User: My target is the archaeal large ribosomal subunit protein uL13: MTEKIIIDAEGGVMGRIAAFAAKQALFGKEVVIVNCEHAAITGSPRRIIEGYQQKRGRGGTAQRGPYFPKSPERVMKRTVRGMLSHTQFRGRAAFKRVICYDAVPAEYQASKKTSMKREIKTKSINLARLSREL

The starting design is an 87-residue minibinder: MALSDEEREKEKEKYRKKAEKKFEKIKNNKEALKEEKEKAADKTVKLTALLLISKDKEEQIILEKELIKYEAQFHVAFELIEELENQ

Backbone model:
């Protein structure tokens, strides 16, 4: 009865993956997103980083804490959360249906997966690389 | 987050109204709304990543307000598209 969809994030644009996952969860599906570490972010992360570091240079250049190995799955899951209305029960229930993984867990290795891979014509970086550079 | 619950709700209301005004001229244009939804989604990804690694409280406040802005744009665009699809 409960429908499950497994989304392969590899090569897909993270914003589109998160929006698709949110919509599927709103329709009652259990949503599993795998390969979050290989999802793409378009544009220039360097320009974003430079905007904040260039202003003062303090604090920003000293951001060396354990947060830099940030799990891409947490970025994906938090983004999905922002795409759901948590002031409404429907949004909160949908968020509980979403589970994100950086790689592919053993239990999902052989599972049928929905690909969101697309050709990216602009400059991009995957989440794993972004975590290292930040 | 760095904003209190009250401050966050005020920012959400503020940016929701701004998003509704921004999209007023395209509210019946499904393709334009889809473009705005995708742009907002891309911005929320980048801001979410930056917010999760930020350790500076002033930076966190700025990032959170920007994130609320684009989350509001996403929600309004999403709702307008759903209205068009549901008639």
């Amino acid at each position: 009865m409960t429908e499950k969809i497994i989304i392969d994030a590899e090569g897909g644009v993270m914003g589109r993956i998160a929006a698709f996952a949110a919509k599927q969860a709103l329709f009652g599906k259990e949503v599993v997103i795998v390969n979050c570490e290989h999802a793409a972010i378009t544009g220039s992360p360097r320009r974003i980083i430079e905007g904040y570091q260039q202003k003062r240079g303090r604090g920003g250049t000293a951001q060396r804490g354990p947060y830099f190995p940030k799990s891409p799955e947490r970025v994906m899951k938090r983004t999905v959360r922002g795409m759901l209305s948590h002031t409404q029960f429907r949004g909160r229930a949908a968020f509980k249906r979403v589970i994100c993984y950086d790689a592919v867990p053993a239990e999902y290795q052989a599972s049928k997966k929905t690909s969101m891979k697309r050709e990216i014509k602009t400059k991009s970086i995957n989440l794993a690389r972004l975590s290292r550079e930040l | 987050m760095a904003l209190s619950d009250e401050e966050r709700e005020k920012e959400k209301e503020k940016y929701r109204k701004k998003a509704e005004k921004k999209f007023e001229k395209i509210k019946n244009n499904k393709e334009a709304l889809k473009e705005e939804k995708e742009k907002a989604a891309d911005k929320t990804v980048k801001l979410t990543a930056l917010l999760l690694i930020s350790k500076d409280k002033e930076e966190q406040i700025i990032l959170e307000k920007e994130l609320i802005k684009y989350e509001a744009q996403f929600h309004v665009a999403f709702e307008l598209i759903e209205e068009l699809e549901n008639q």

How does it sit on the target?

Reply: Every structure and effect on binding described here comes from computation, not experiment. The binder's second helix lies across target Met14, Gly15, Arg16, Ile41, Ile48 and Val75. Its third helix meets target Ala19, Leu26, Tyr52 and the stretch from Gly82 to Leu84, while its first reaches target His86. Each trial makes replacements in the best binder so far, the incumbent.

User: Binder Glu38 forms a salt bridge with target Arg16, and Phe74 rests against target Ala19 and Met83. Would changing Glu38 to Leu and Phe74 to His improve our hit?

Reply: No, a large setback is predicted. The variant has no reliable bound arrangement. Losing a charge pair while making a hydrophobic contact more polar could explain that, but the effects cannot be separated.

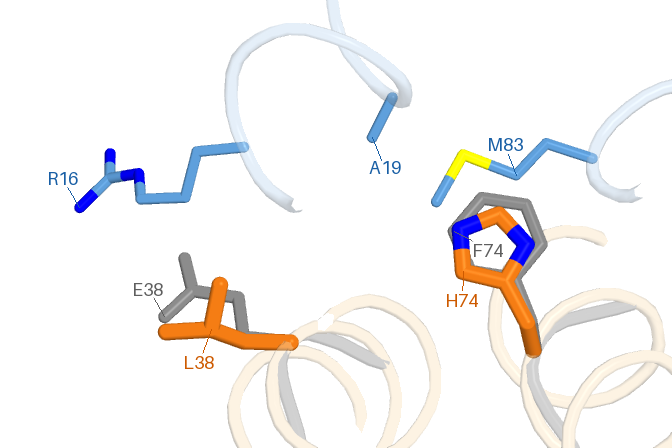
Glu38 to Leu and Phe74 to His near target Arg16, Ala19 and Met83, with old side chains gray, new ones orange and target residues blue. Each close-up shows one of several predicted models, with close polar atoms joined by dashes; a bond that most other predictions lack is treated as absent in the text.

User: Binder Ile53 touches target Tyr67, Phe68 and Leu134, Lys55 meets target Gly65 and Tyr67, and Glu82 pairs with target Lys23. Would you expect changing all three to Val to help engagement?

Reply: No, they are expected to hinder it severely. No convincing complex emerges. Valine may be too short to preserve those contacts, and it cannot form a salt bridge.

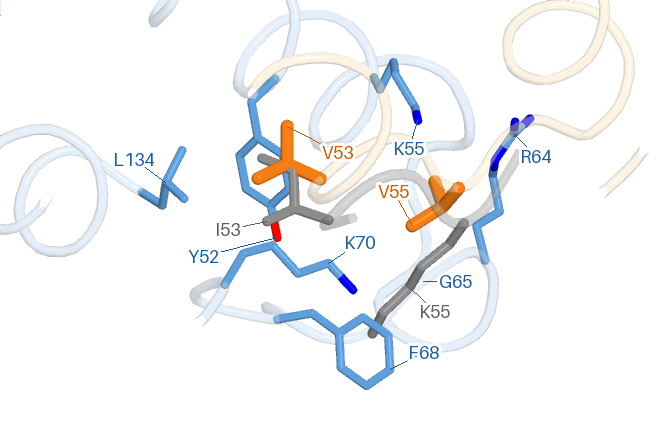
Ile53 to Val and Lys55 to Val near target Gly65, Phe68 and Leu134.

User: Binder Lys46 lies against target Ile41 and Ile48 and hydrogen-bonds to target Thr42's backbone, while Phe74 covers target Ala19 and Met83. Weaker or stronger with Lys46 to Leu and Phe74 to Ser?

Reply: Much weaker, by prediction. Leu46 fits against target Ile41, Gly43, Pro45 and Ile48, but Ser74 has no lasting contact, and binder His75 loses target Leu84. Removing the aromatic ring looks the likelier cause, though this trial doesn't isolate it.

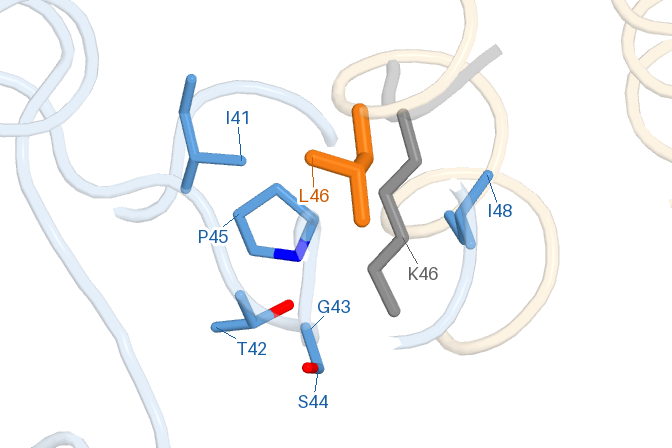
Lys46 to Leu near target Ile41, Gly43, Pro45 and Ile48.

User: Binder Glu38 pairs with target Arg16, Val45 touches target Met14 and Ile41, and Glu71 meets target Gly82. Is binding better after Glu38 to Ala, Val45 to Ala and Glu71 to Gln, or not?

Reply: Better, the prediction says, so this becomes the incumbent. Ala38, Ala45 and Gln71 retain target Arg16, Met14 and Gly82, respectively. Binder Asp42 takes over the salt bridge to Arg16, and Thr44 gains target Met83, although Lys12 loses its hydrogen bond to target His86. Smaller side chains may let the second helix settle better, but no single replacement can be credited.

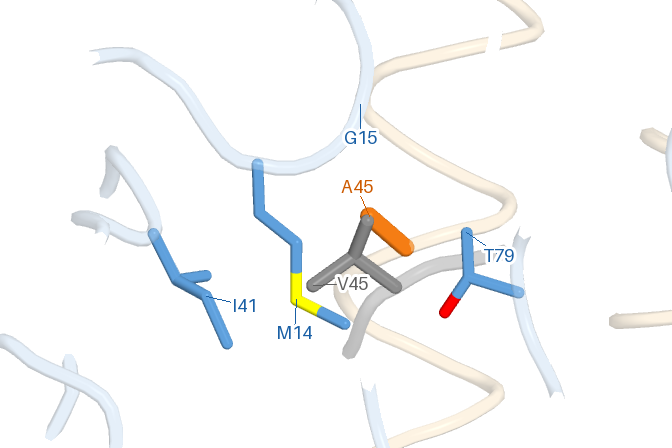
Val45 to Ala near target Met14, Gly15 and Ile41.

User: Binder Thr44 now touches target Met83, and Ile53 touches target Leu134. Explain briefly how Thr44 to Met with Ile53 to Arg changes binding.

Reply: The pair boosts predicted binding, and both are carried forward. Met44 spans target Gly82 and Met83, while Arg53 keeps target Leu134 and hydrogen-bonds to target Ser131's side chain and backbone. Broader nonpolar contact, the new hydrogen bonds, or both could be responsible.

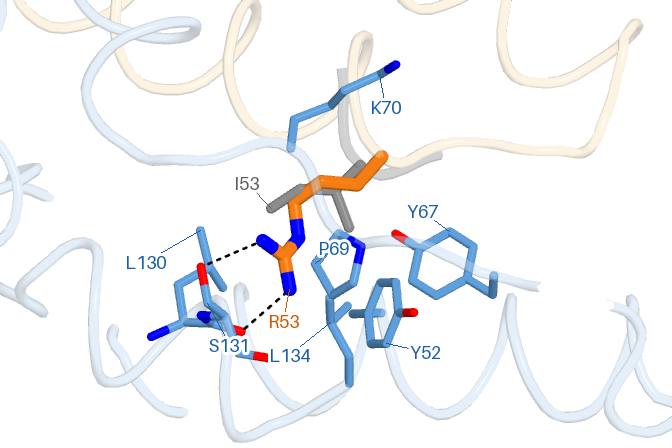
Ile53 to Arg near target Ser131 and Leu134.

User: Binder Arg53 holds target Ser131 and Leu134, loop residue Asp56 has no consistent partner, and Phe74 covers target Ala19 and Met83. Would a variant with Arg53 to Tyr, Asp56 to Gln and Phe74 to Val improve on the incumbent?

Reply: No, it is a predicted setback. Tyr53 touches target Tyr52, Lys70, Leu130 and Leu134, and Gln56 hydrogen-bonds to target Lys55's backbone. However, the bonds to Ser131 disappear and Val74 reaches only Met83, losses that may outweigh the gains.

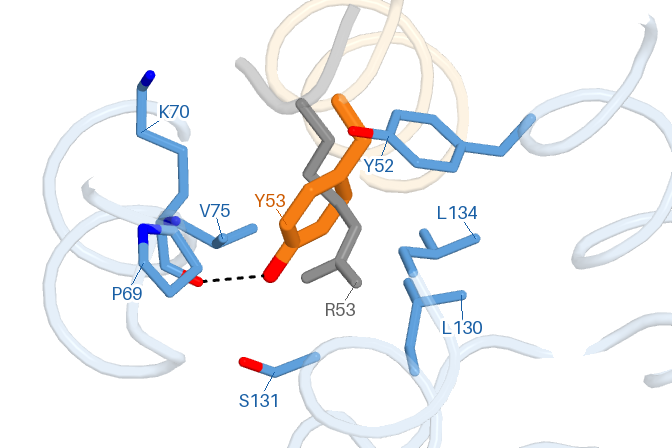
Arg53 to Tyr near target Tyr52, Lys70, Ser131 and Leu134.

User: Binder Met44 lies over target Gly82 and Met83, while Glu59, in the third helix, makes no stable contact. Would you expect Met44 to Gln and Glu59 to Arg to help?

Reply: No, modelled engagement suffers. Gln44 keeps only Met83, and Arg59 finds no regular partner. A polar amide probably suits that nonpolar patch less well, though the charge reversal could also matter.

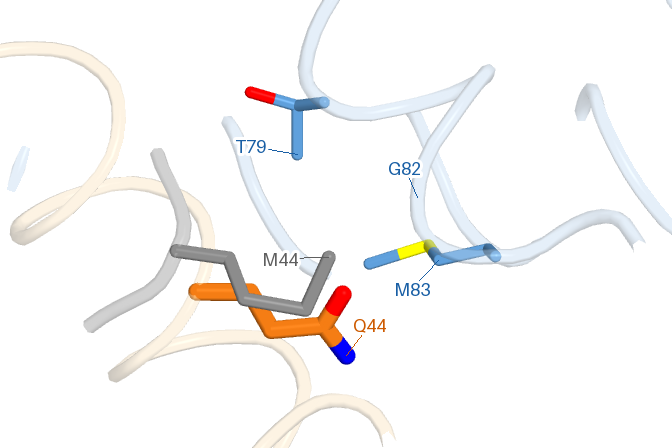
Met44 to Gln near target Thr79, Gly82 and Met83.

User: Binder Ala38 touches target Arg16, Ala45 touches target Met14, and Arg53 holds target Ser131 and Leu134. Weaker or stronger with Ala38 to Phe, Ala45 to Gln and Arg53 to Asp?

Reply: Neither: predicted binding is about the same, so the incumbent stays. The binder shifts, with Phe38 adding target Ala19, Gln45 adding target Gly15, and Asp53 hydrogen-bonding to target Tyr67. Binder Asp42 loses its salt bridge, so gains and losses may cancel.

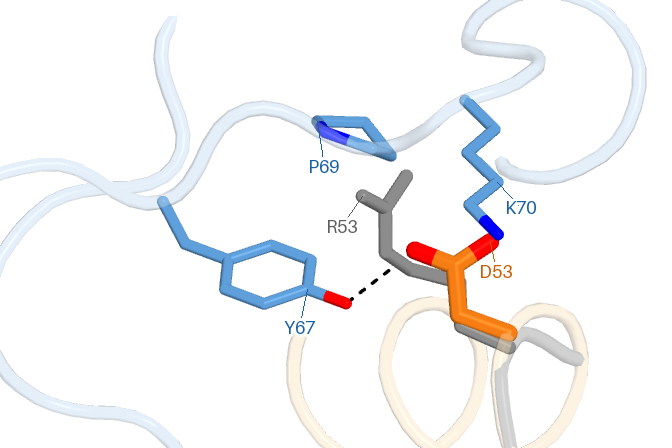
Arg53 to Asp near target Tyr67, Pro69 and Lys70.

User: Binder Leu50, in the second helix, leans on target Ile48. Is binding better after Leu50 to Pro, or not?

Reply: Not better; it is predicted to be far worse. The binder cannot be placed with confidence. Proline lacks the backbone amide hydrogen that helices rely on, so it probably distorts the main binding helix.

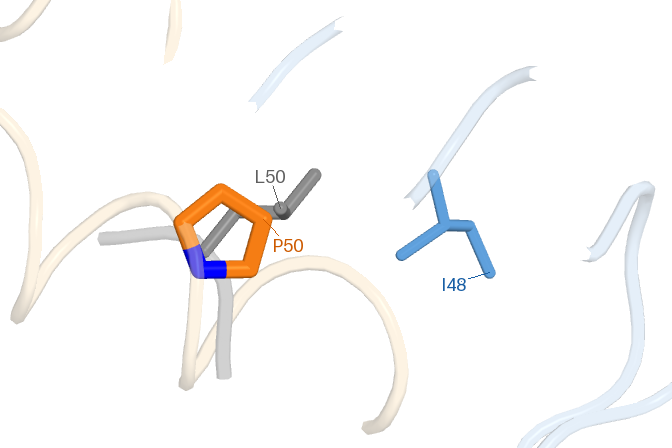
Leu50 to Pro near target Ile48.

User: Binder Glu58, in the third helix, only grazes target Arg58. How does Glu58 to Asp change binding?

Reply: It leaves computed binding essentially as is, and isn't kept. The shorter Asp58 makes no persistent contact, suggesting that the original one contributes little.

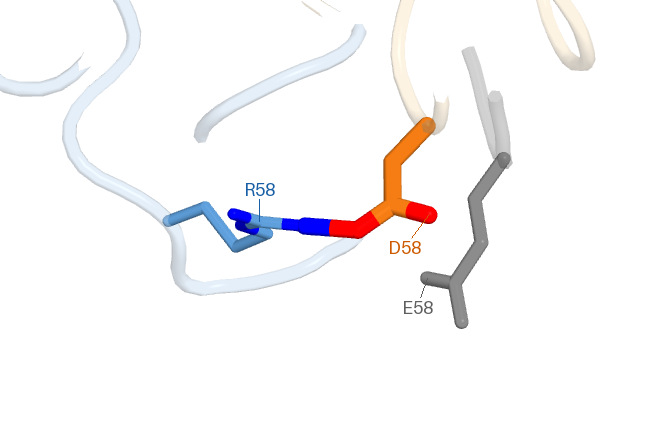
Glu58 to Asp near target Arg58.

User: Binder Lys12 brushes target His86, while His75 hydrogen-bonds to target Gly82's backbone and touches target Met83 and Leu84. Would adopting Lys12 to Ile and His75 to Thr improve our hit?

Reply: No, the prediction is a major setback, with no dependable placement on the target. His75 has more to lose, and threonine probably cannot reach its partners, but a contribution from Ile12 remains possible.

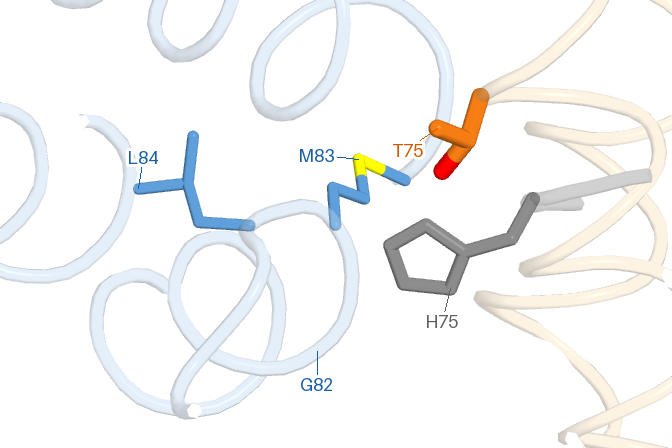
His75 to Thr near target Gly82, Met83 and Leu84.

User: Binder Met44 covers target Gly82 and Met83, and Arg53 holds target Ser131 and Leu134. Would you expect Met44 to Leu and Arg53 to Glu to help engagement?

Reply: No, predicted engagement seems unaffected, and the incumbent stands. Leu44 retains Met83, while Glu53 hydrogen-bonds to target Lys70's backbone. Leucine may preserve enough nonpolar contact, and position 53 appears able to trade partners.

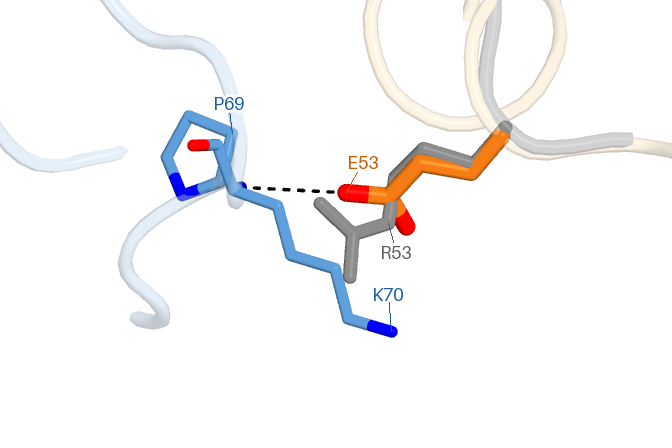
Arg53 to Glu near target Pro69 and Lys70.

User: Binder Asp42 sits against target Arg16 in a salt bridge. Weaker or stronger: the binder with Asp42 to Lys?

Reply: Far weaker in the prediction, which yields no trustworthy complex. Lysine puts a positive charge where a negative one faces arginine, probably turning attraction into repulsion.

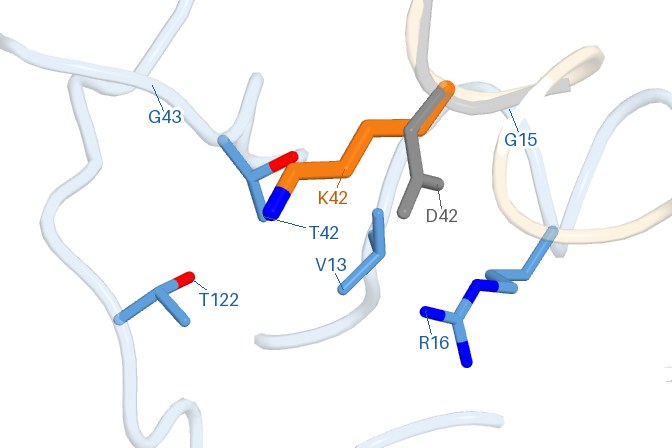
Asp42 to Lys near target Arg16 and Thr42.

User: Binder Ala41, in the second helix, nestles against target Gly15. Is binding better after Ala41 to Gln, or not?

Reply: Not better; modelled binding is much worse, and the binder's position becomes uncertain. Glycine lets a helix approach closely, which probably leaves room for a methyl group but not for glutamine.

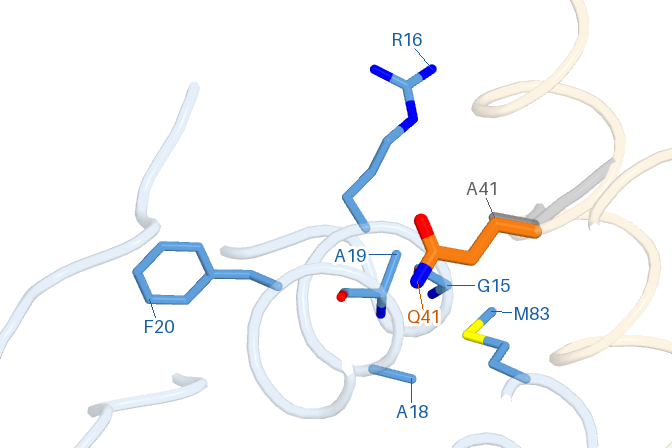
Ala41 to Gln near target Gly15, Arg16 and Ala19.

User: Binder Lys46 lies along target Ile41 and Ile48. Explain briefly how Lys46 to Leu alone changes binding.

Reply: It boosts predicted binding and gives a new incumbent. Leu46 keeps both isoleucines and adds target Gly43 and Pro45, so this largely nonpolar patch seems to prefer a hydrophobic side chain. That also points to Ser74 as the problem in the earlier pairing, although the surrounding design differs.

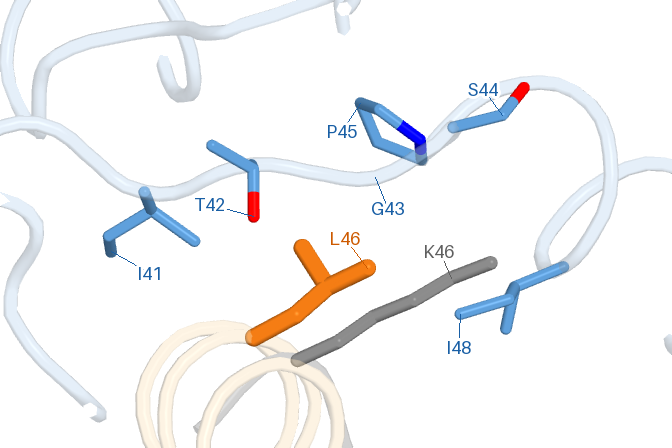
Lys46 to Leu beside the target stretch from Ile41 to Pro45, and target Ile48.

User: Binder Ala45 touches target Met14, Leu46 occupies that patch, and Glu66, in the third helix, has no settled partner. Would swapping the incumbent for the variant with Ala45 to Arg, Leu46 to Gly and Glu66 to Asp be an improvement?

Reply: No, a severe setback is predicted, without a clear binding mode. Arginine may crowd the interface, while glycine removes leucine's contacts and tends to loosen helices. Each replacement's share is unknown.

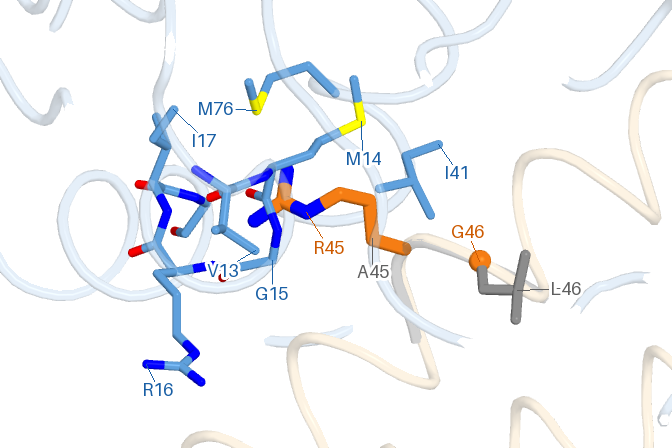
Ala45 to Arg and Leu46 to Gly near target Met14, Arg16 and Ile41.

User: Binder Gln71 skims target Gly82, and Phe74 covers target Ala19 and Met83. Would you expect Gln71 to Asn and Phe74 to Met to help?

Reply: No, they are expected to hinder engagement greatly. Asn71 makes only glancing contacts, Met74 misses Ala19, and binder His75 loses its hold on Gly82 and Met83. Flexible methionine may support this region less well than a rigid ring, though Asn71 could contribute.

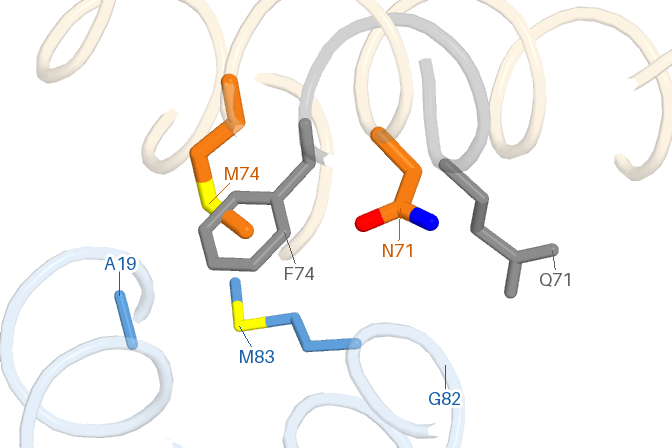
Gln71 to Asn and Phe74 to Met near target Ala19, Gly82 and Met83.

User: Binder Lys12, in the first helix, just reaches target His86. Weaker or stronger with Lys12 to Phe?

Reply: Neither, as predicted binding hardly moves, so the incumbent remains. Phe12 finds no lasting contact, consistent with a peripheral position.

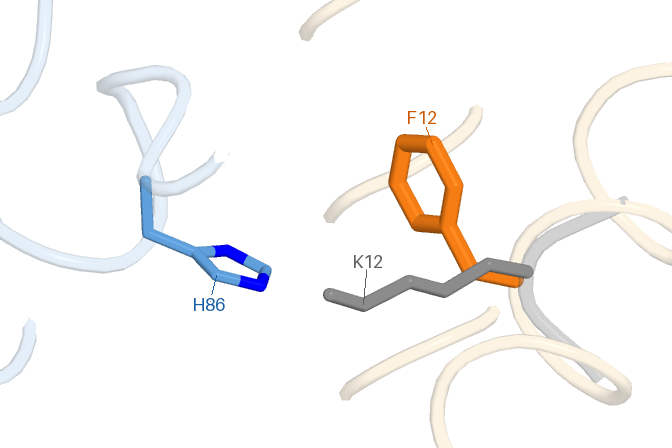
Lys12 to Phe near target His86.

User: Which design comes out best overall?

Reply: The incumbent carrying Glu38 to Ala, Thr44 to Met, Val45 to Ala, Lys46 to Leu, Ile53 to Arg and Glu71 to Gln. Its interface is confidently modelled, and its predicted binding is far better than the starting design's.

Its sequence is: MALSDEEREKEKEKYRKKAEKKFEKIKNNKEALKEEKAKAADKMALLTALLLRSKDKEEQIILEKELIKYQAQFHVAFELIEELENQ

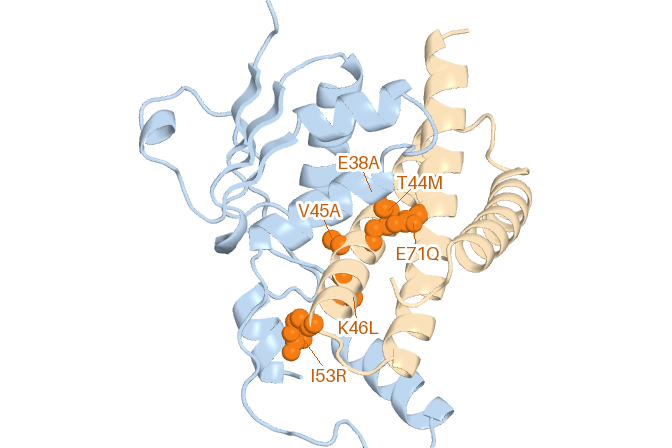
The whole final complex, with the target pale blue, the binder pale orange and side chains that differ from the start as orange spheres.

User: What does this target want from a binder?

Reply: The predictions favor an intact second helix with a small residue at 41 against target Gly15, an acidic one at 42 facing target Arg16, and leucine at 46 by target Ile41, Pro45 and Ile48. Single replacements support those choices.

Combined replacements suggest keeping aromatic Phe74 over target Ala19 and Met83, His75 bonded to target Gly82, and a nonpolar side chain at 44. Alanine serves at 38 and 45, though larger residues can be accommodated with a shift in pose. Position 53 tolerates either charge in some combinations, and the single replacements at 12 and 58 matter little.

The predictions argue against proline in the binding helix, bulk at 41, positive charge at 42 and, less directly, stripping the side chain from 46 or giving up Phe74 or His75.